# Fitting an antibody Fv to a Roseobacteraceae copper-binding protein

The most distinctive residue of this site is a loop tyrosine, with an arginine next door and a glutamate on each flanking strand. It belongs to a copper-binding protein from Roseobacteraceae, the target of our antibody Fv.

Target: MYNSVRKTAMVSVTVGLVLSAGSAVAQTHYVLIHDRGFFPAVTYLQPGDKVQFTNEASDVRSILGDRKSWKSGNMSRGQTFTYPVDSKTPLQFVATGETRYGEVSYTGEISFAAPPLSE

Starting Fv: VH: QVQLQQSGPRLVRPSQTLSLTCAISGDSVDSSTSSWSWIRQSPSRGLEWLGRTYYIEEWKNKYAVSVESRITVNPDTSRNQFTLQLNSVTPEDTALYYCARISQEFGYSPIFGYWGQGTLVTVSS VL: QSALTQPASVSGSPGQSITISCTGTSSDIRDDALYHWYQQHPDKAPKVLLYEVSERPSGVSSRFSGSKSGNTASLTISGLQAEDQADYHCQSLDRNRRTVFGGGTKLTVL

Backbone model:
């Protein structure tokens, strides 16, 4: 069964204090790769943190940082890829794949801004 | 806004190579979210997809079986365009040729939302 | 020959409903394949009419609807209007992810 995806921005809200209290501990943020999107679509983090991607899509996916700044290589379902973030890391990245329905691609983001207030 | 502008000869002799160019504005030919196709149309065969080129970590191609031994679709990142080369043409290759780009806003399958203006190519002695 | 078969022509009178079929061969087209429809007026490039079987882009009238049963996709036009006179093309992917178009259907509004 195939679901049509209209652009539905899923904003994952992480309630957290953006103002650093002198934290020295890098945090790992977890992002799922689904068939047509990243969950969360936007990951709020700080330079020095890491992002761990897990491919939960049905097929192989590859992630490419904006302007080809970095790449994960091919990720089978269940594989992970961890990318360290610094202040110069481009904010956008793209997942790509070749599926039985055609080639697919979609964008995810990181943000150094304060996360939106939780609902 | 994405726009596709075609250029190339309108008359080609049999056995020669048909070469067409599609210049892209409003997008990059090496975008990982885009795929670039050539499609032709004739009264006898209707629309016929010929091939596509796209970038996923590296350049990739897919070609229609009917032309795969004769076709090359090449990107040109320096000029932001892509080309069709179809070798050893015959009168059966006479058609209206379009370049086209997939549209992500319609979903995931290759769905052609952006088309060039079309180039009628006649293959004749 | 194409892996997708459409009738060469259909006709209808204003106000009627008509259906255009597109049947994929079982050898070339997966049972779960998606089908897309294009409308093409004379001297113009095709325009996306329906995608992924039944989805309408913004700006496409709800008079156009799509469905699929087995390997046959159907485009239905209700409340037929003179401007619906055009060529209609279906599209899918074959088992090797090659794009396939049907032969096209000329719709005449009587």
């Amino acid at each position: 069964m195939y679901n049509s995806v209209r652009k539905t921005a899923m904003v994952s809200v992480t309630v957290g204090l953006v103002l650093s209290a002198g934290s020295a501990v890098a945090q790992t943020h977890y992002v799922l790769i689904h068939d047509r999107g990243f969950f969360p679509a936007v990951t709020y983090l700080q330079p020095g943190d890491k992002v761990q991607f897990t491919n939960e899509a049905s097929d192989v996916r590859s992630i490419l940082g904006d302007r080809k700044s970095w790449k994960s290589g091919n990720m089978s379902r269940g594989q992970t890829f961890t990318y360290p973030v610094d202040s110069k890391t481009p904010l956008q990245f793209v997942a790509t794949g070749e599926t039985r329905y055609g080639e697919v691609s979609y964008t995810g983001e990181i943000s150094f801004a304060a996360p939106p207030l939780s609902e | 806004q994405v726009q596709l502008q075609q250029s190339g000869p309108r008359l080609v002799r049999p056995s020669q190579t048909l070469s067409l160019t599609c210049a892209i504005s409003g997008d990059s030919v090496d975008s990982s979210t885009s795929s670039w196709s050539w499609i032709r149309q004739s009264p006898s065969r209707g629309l016929e997809w010929l091939g596509r080129t796209y970038y996923i970590e590296e350049w990739k191609n897919k070609y229609a079986v009917s032309v795969e031994s004769r076709i090359t679709v090449n990107p040109d990142t320096s000029r932001n365009q892509f080309t069709l080369q179809l070798n050893s043409v015959t009168p059966e290759d006479t058609a209206l040729y379009y370049c086209a780009r997939i549209s992500q806003e319609f979903g995931y399958s290759p769905i052609f939302g952006y088309w060039g203006q079309g180039t009628l190519v006649t293959v004749s002695s | 020959q194409s892996a997708l078969t459409q009738p060469a022509s259909v006709s209808g009178s204003p106000g009627q409903s008509i259906t255009i079929s597109c049947t994929g061969t079982s050898s070339d087209i997966r049972d779960d394949a998606l089908y897309h429809w294009y409308q093409q007026h004379p001297d113009k490039a095709p325009k996306v009419l329906l995608y992924e079987v039944s989805e309408r882009p913004s700006g496409v009238s709800s008079r156009f609807s799509g469905s699929k049963s087995g390997n046959t996709a159907s485009l239905t036009i209700s409340g037929l209007q003179a401007e619906d006179q055009a060529d209609y093309h279906c599209q899918s992917l074959d088992r090797n992810r090659r794009t396939v178009f049907g032969g096209g259907t000329k719709l005449t509004v009587l």

H: and L: mark the binder's heavy and light chains, while unprefixed residues, like that tyrosine, Y101, are the target's. Numbering is sequential along each chain. All structures and binding effects are computed predictions, so experiments might disagree. Each step mutates the reference, meaning the best design so far.

## Step 1: H:W59F + H:S109V

H:W59 in CDR-H2 has no lasting target contact, while H:S109 in CDR-H3 hydrogen-bonds to the Y101 backbone. Per the model, the pair probably lowers affinity sharply, so it is dropped. The variant cannot be placed reliably. Valine lacks serine's hydroxyl, but the cause remains unclear.

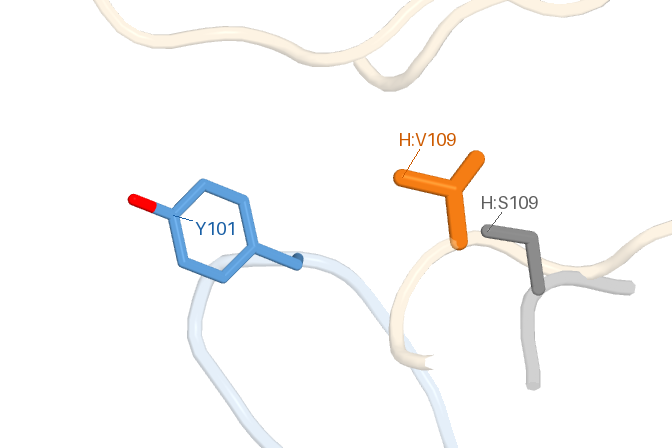
H:S109V near Y101, with the old side chain gray, the new one orange and the target's residues blue. Each close-up shows one of several predicted models, with close polar atoms joined by dashes; the description keeps to bonds found in a majority of the models.

## Step 2: H:R52Y + H:E57V

In CDR-H2, H:R52 forms a salt bridge with E103, and H:E57 hydrogen-bonds to S62 and touches G73. Checked in silico, this looks like a major downgrade and is discarded. No convincing complex emerges. Losing the positive charge facing E103 is one plausible cause.

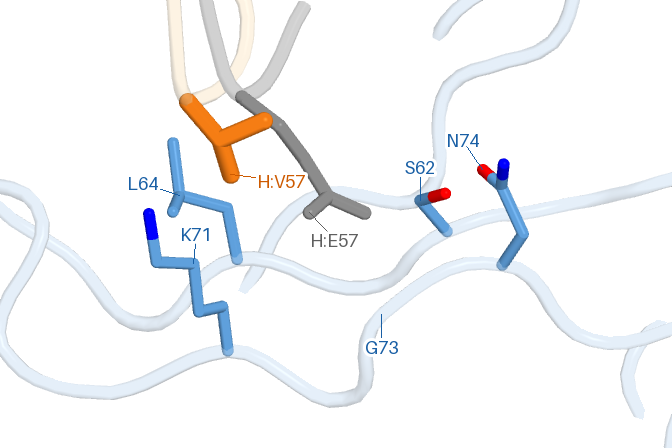
H:E57V overlaid on the earlier pose, with S62, K71 and G73.

## Step 3: H:T33V + H:Y108D

H:T33 in CDR-H1 rests against V94 and S105, and H:Y108 in CDR-H3 against R36, Y101 and V104. The prediction flags affinity as far down, so the reference stays. Valine loses V94, while aspartate gains a salt bridge to R36 but loses Y101. A charge pair may be poor compensation for a broad aromatic surface.

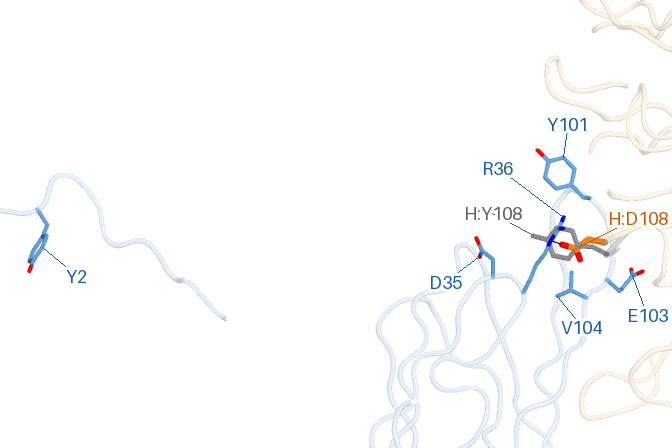
H:Y108D with R36, Y101 and V104.

## Step 4: H:P110L + L:D32Y

H:P110 in CDR-H3 grazes Y101, G102 and E103. L:D32 in CDR-L1 pairs with R100 and hydrogen-bonds to Y101. This variant's predicted affinity sinks far below the reference, and it is dropped. Its placement is uncertain, but tyrosine cannot balance R100's charge, and removing proline may loosen CDR-H3.

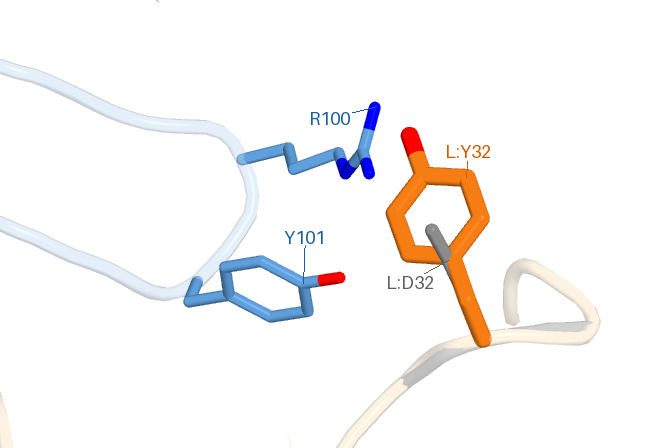
L:D32Y overlaid on the earlier pose, with R100 and Y101.

## Step 5: H:T33F + L:R95G

H:T33 touches V94 and S105, while L:R95 in CDR-L3 has no regular partner. With these mutations introduced, predicted affinity rises, and the variant becomes the reference. Phenylalanine lies across V94 and T107, H:I56 picks up E103, and the glycine stays out of contact. The ring plausibly covers the strand surface better, although either mutation could be responsible.

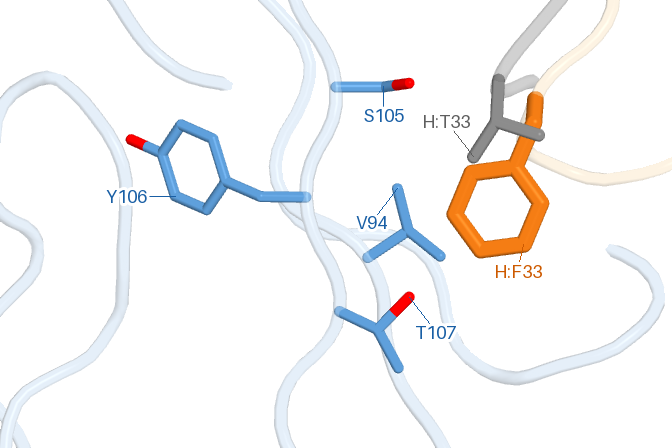
H:T33F with V94, S105 and T107.

## Step 6: H:I56Q + L:L34Q

H:I56 in CDR-H2 nestles against T96, G97, E98 and E103, and L:L34 in CDR-L1 against Y101. Per the model, the glutamines probably lower affinity, so neither is kept. H:Q56 adds hydrogen bonds to S62, T96 and the G97 backbone, and L:Q34 still meets Y101. Those bonds may not repay the cost of pulling polar amides out of water.

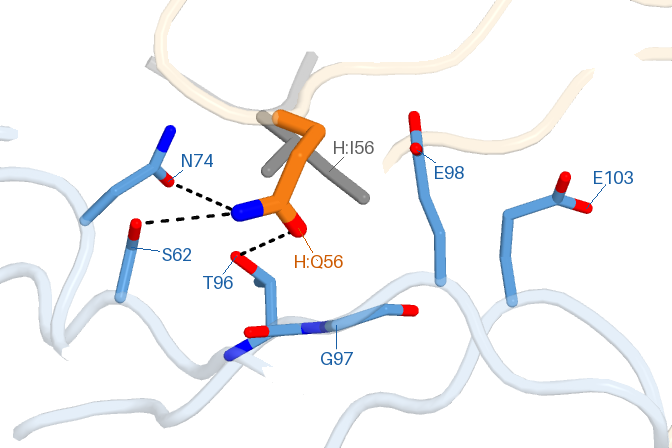
H:I56Q with S62, T96, G97 and E98.

## Step 7: H:F33T + H:Y54H

H:F33 covers V94 and T107, while H:Y54 in CDR-H2 hydrogen-bonds to E98 and leans on E98 and E103. In silico, this looks like a downgrade, and the reference holds. Threonine returns to V94 and S105, and histidine only brushes E103. Both the smaller H:33 side chain and the lost E98 bond could contribute.

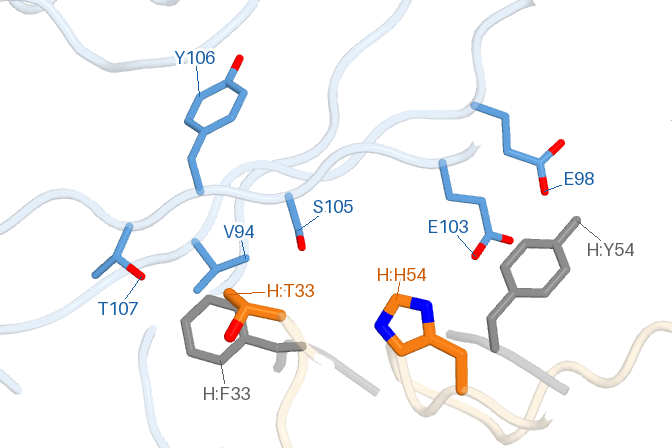
H:F33T + H:Y54H with V94, E98, E103 and T107.

## Step 8: H:Y54H + H:P110N

The same E98-bonding tyrosine changes, now alongside H:P110, which skims the Y101 loop. Computed affinity is flagged as far down, and the pair is rejected. Histidine again loses E98, and asparagine hardly reaches Y101. New CDR-H3 hydrogen bonds to E103 and S105 suggest that the loop rearranges without making up the loss.

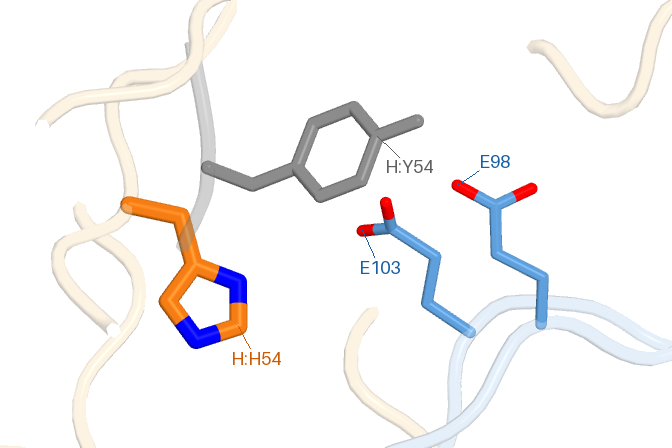
H:Y54H with E98 and E103.

## Step 9: L:L34E + L:L93V

L:L34 and CDR-L3's L:L93 both sit against Y101. The variant's modelled affinity falls below the reference, which stays. Valine keeps its contact, but glutamate disengages, and H:Y108 also leaves Y101. The target's ring probably prefers substantial nonpolar neighbours to a carboxylate and a shortened side chain.

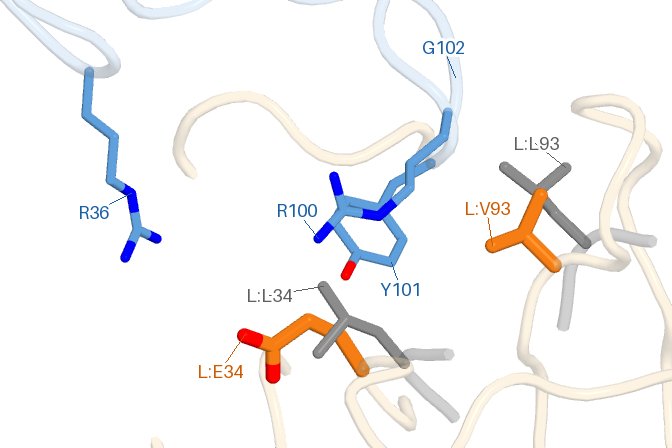
L:L34E + L:L93V with R36, R100 and Y101.

## Step 10: H:E57Y + H:W59F

H:E57 touches S62 and G73 and hydrogen-bonds to the serine, while H:W59 has no consistent contact. With the pair introduced, predicted affinity rises, and both are carried forward.

H:Y57 lies against S62 and G73 and makes a backbone hydrogen bond to K71, while H:F59 remains unengaged. Hydrogen bonds also appear from H:S32 to S105, H:Y55 to K71 and H:I56 to T96, although H:K60 loses its E98 salt bridge and H:Y108 leaves Y101. The heavy chain seems to seat better, but neither mutation can claim that alone.

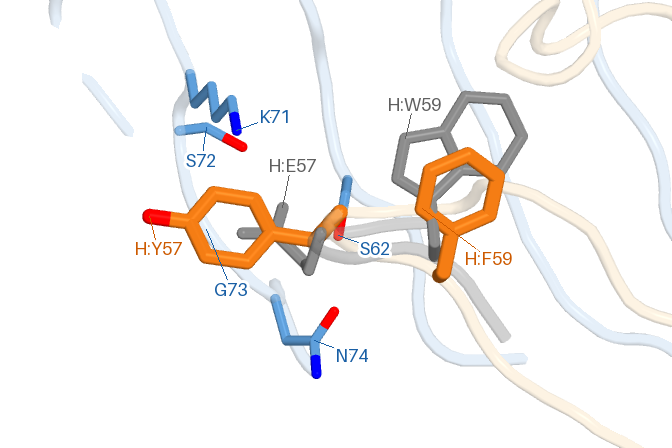
H:E57Y + H:W59F with S62, K71 and G73.

## Step 11: H:G107V + L:A33S

Neither H:G107 in CDR-H3 nor L:A33 in CDR-L1 consistently touches the target. Per the model, the pair probably lowers affinity greatly, so it is dropped. There is no dependable complex to explain why, though valine might disallow a loop shape open to glycine.

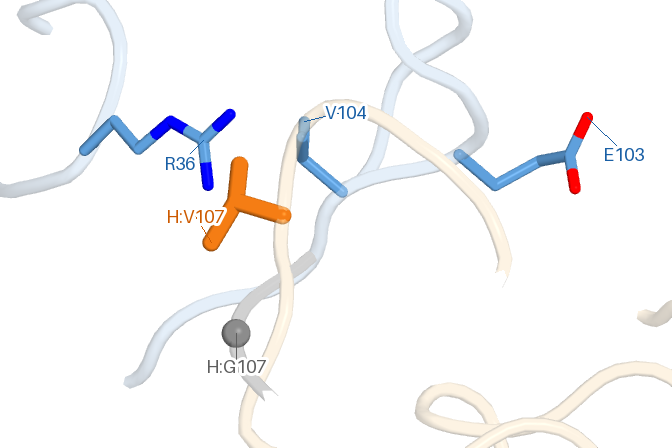
H:G107V overlaid on the earlier pose, with R36, E103 and V104.

## Step 12: H:Y55E + L:D31P

H:Y55 in CDR-H2 rests on L64 and K68 and hydrogen-bonds to K71. L:D31 in CDR-L1 has no stable partner. Checked in silico, this looks like a severe downgrade and is discarded. Glutamate keeps L64 and K68 but loses K71, the binder shifts, and H:D30's salt bridge to K68 breaks. The missing ring or a proline-constrained CDR-L1 could drive the shift.

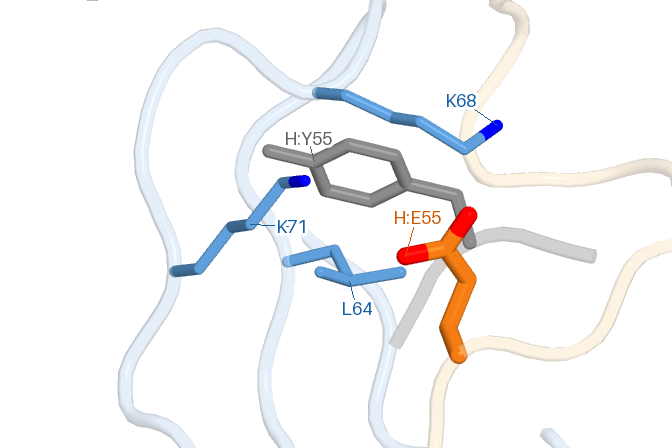
H:Y55E with L64, K68 and K71, the old binder overlaid on the new pose.

## Step 13: H:I102R + H:S109V

In CDR-H3, H:I102 makes no persistent contact, and H:S109 now only grazes Y101. Predicted affinity comes back about flat, so the reference is unchanged. Arginine forms a salt bridge with E103, and valine settles against Y101. Since H:R52 and L:R97 already pair with E103, another positive charge may add little.

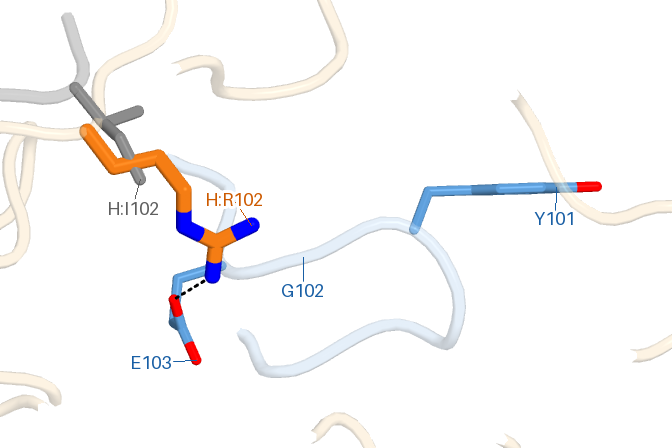
H:I102R with Y101, G102 and E103.

## Step 14: L:R30G + L:R97N

L:R30 in CDR-L1 touches the like-charged R100. L:R97 in CDR-L3 touches T99 and forms salt bridges with E98 and E103. The variant's expected affinity sinks below the reference, and it is dropped. Glycine loses R100, while asparagine hydrogen-bonds to E103 and the G102 backbone. The lost salt bridges likely outweigh any relief from repulsion.

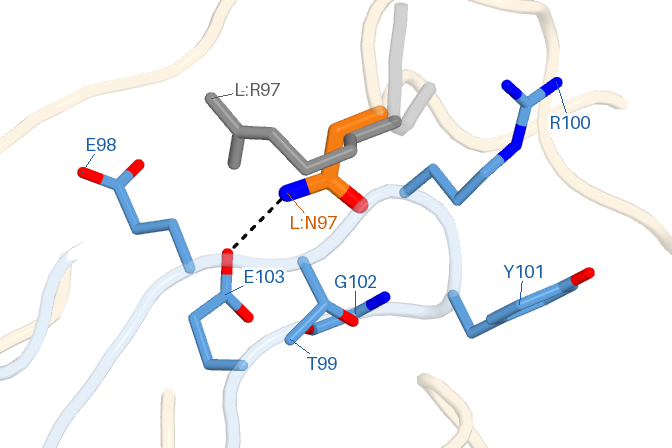
L:R97N with E98, G102 and E103.

## Step 15: H:F33L + H:I56L

H:F33 now covers V94 and S105, and H:I56 contacts T96, G97 and E98. With the leucines introduced, predicted affinity falls steeply, so neither stays. H:L33 keeps the same partners, but H:L56 loses G97 and the backbone hydrogen bond to T96. Shape seems to matter beyond hydrophobicity, though these modest changes hardly explain so large a drop.

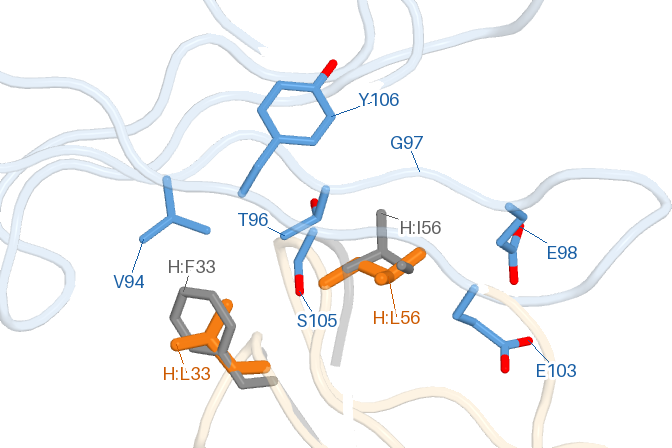
H:F33L + H:I56L with V94, T96, G97 and S105.

## Step 16: H:F33L + L:L34R

H:F33 lies over V94 and S105, and L:L34 beside Y101. Per the model, this pair probably lowers affinity, and the reference stands. Leucine keeps only S105, while arginine still touches Y101 but approaches R36. Reduced strand coverage and charge repulsion are both reasonable suspects.

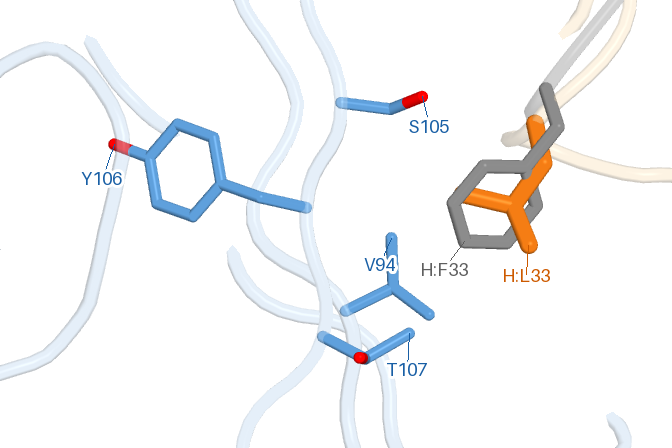
H:F33L with V94, S105 and T107.

## Step 17: H:F33Q + L:R97Q

Glutamines replace the ring over V94 and S105 and the arginine bridging E98 and E103. In silico, this looks like a downgrade and is not kept. H:Q33 retains its neighbours and hydrogen-bonds to T107, but L:Q97 leaves the glutamates for R100. As in step 14, losing that charge probably hurts.

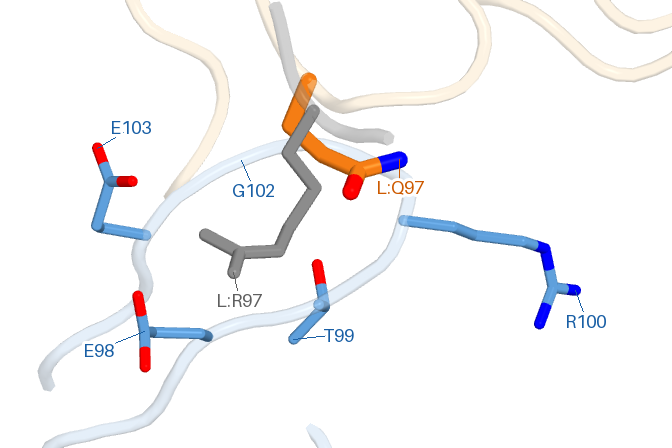
L:R97Q with E98, R100 and E103.

## What this target wants

The overall best design comes from step 10 and carries H:T33F + H:E57Y + H:W59F + L:R95G. It is predicted to bind far better than the start, with a confidently modelled interface.

Final Fv: VH: QVQLQQSGPRLVRPSQTLSLTCAISGDSVDSSFSSWSWIRQSPSRGLEWLGRTYYIYEFKNKYAVSVESRITVNPDTSRNQFTLQLNSVTPEDTALYYCARISQEFGYSPIFGYWGQGTLVTVSS VL: QSALTQPASVSGSPGQSITISCTGTSSDIRDDALYHWYQQHPDKAPKVLLYEVSERPSGVSSRFSGSKSGNTASLTISGLQAEDQADYHCQSLDGNRRTVFGGGTKLTVL

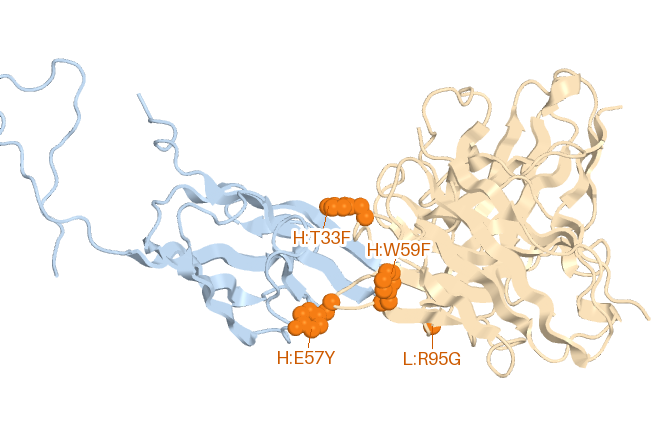
The final complex, target pale blue and binder pale orange, with side chains that differ from the start as orange spheres.

The predictions favor aromatic side chains along the heavy-chain interface: phenylalanine at H:33 over V94, and tyrosines at H:54 by E98, H:55 by L64 and K68, H:57 by S62 and G73, and H:108 by R36 and V104. They also favor isoleucine at H:56 and leucines at L:34 and L:93 around Y101. Charges are best kept complementary, with L:R97 and H:R52 facing the E98/E103 patch, L:D32 facing R100 and H:D30 facing K68.

The predictions argue against trading these rings and nonpolar contacts for extra polar bonds, putting either charge at L:34, neutralizing L:R97, or disturbing H:G107 and H:P110 in CDR-H3. Because every mutation comes paired with another, each single-position preference remains an inference.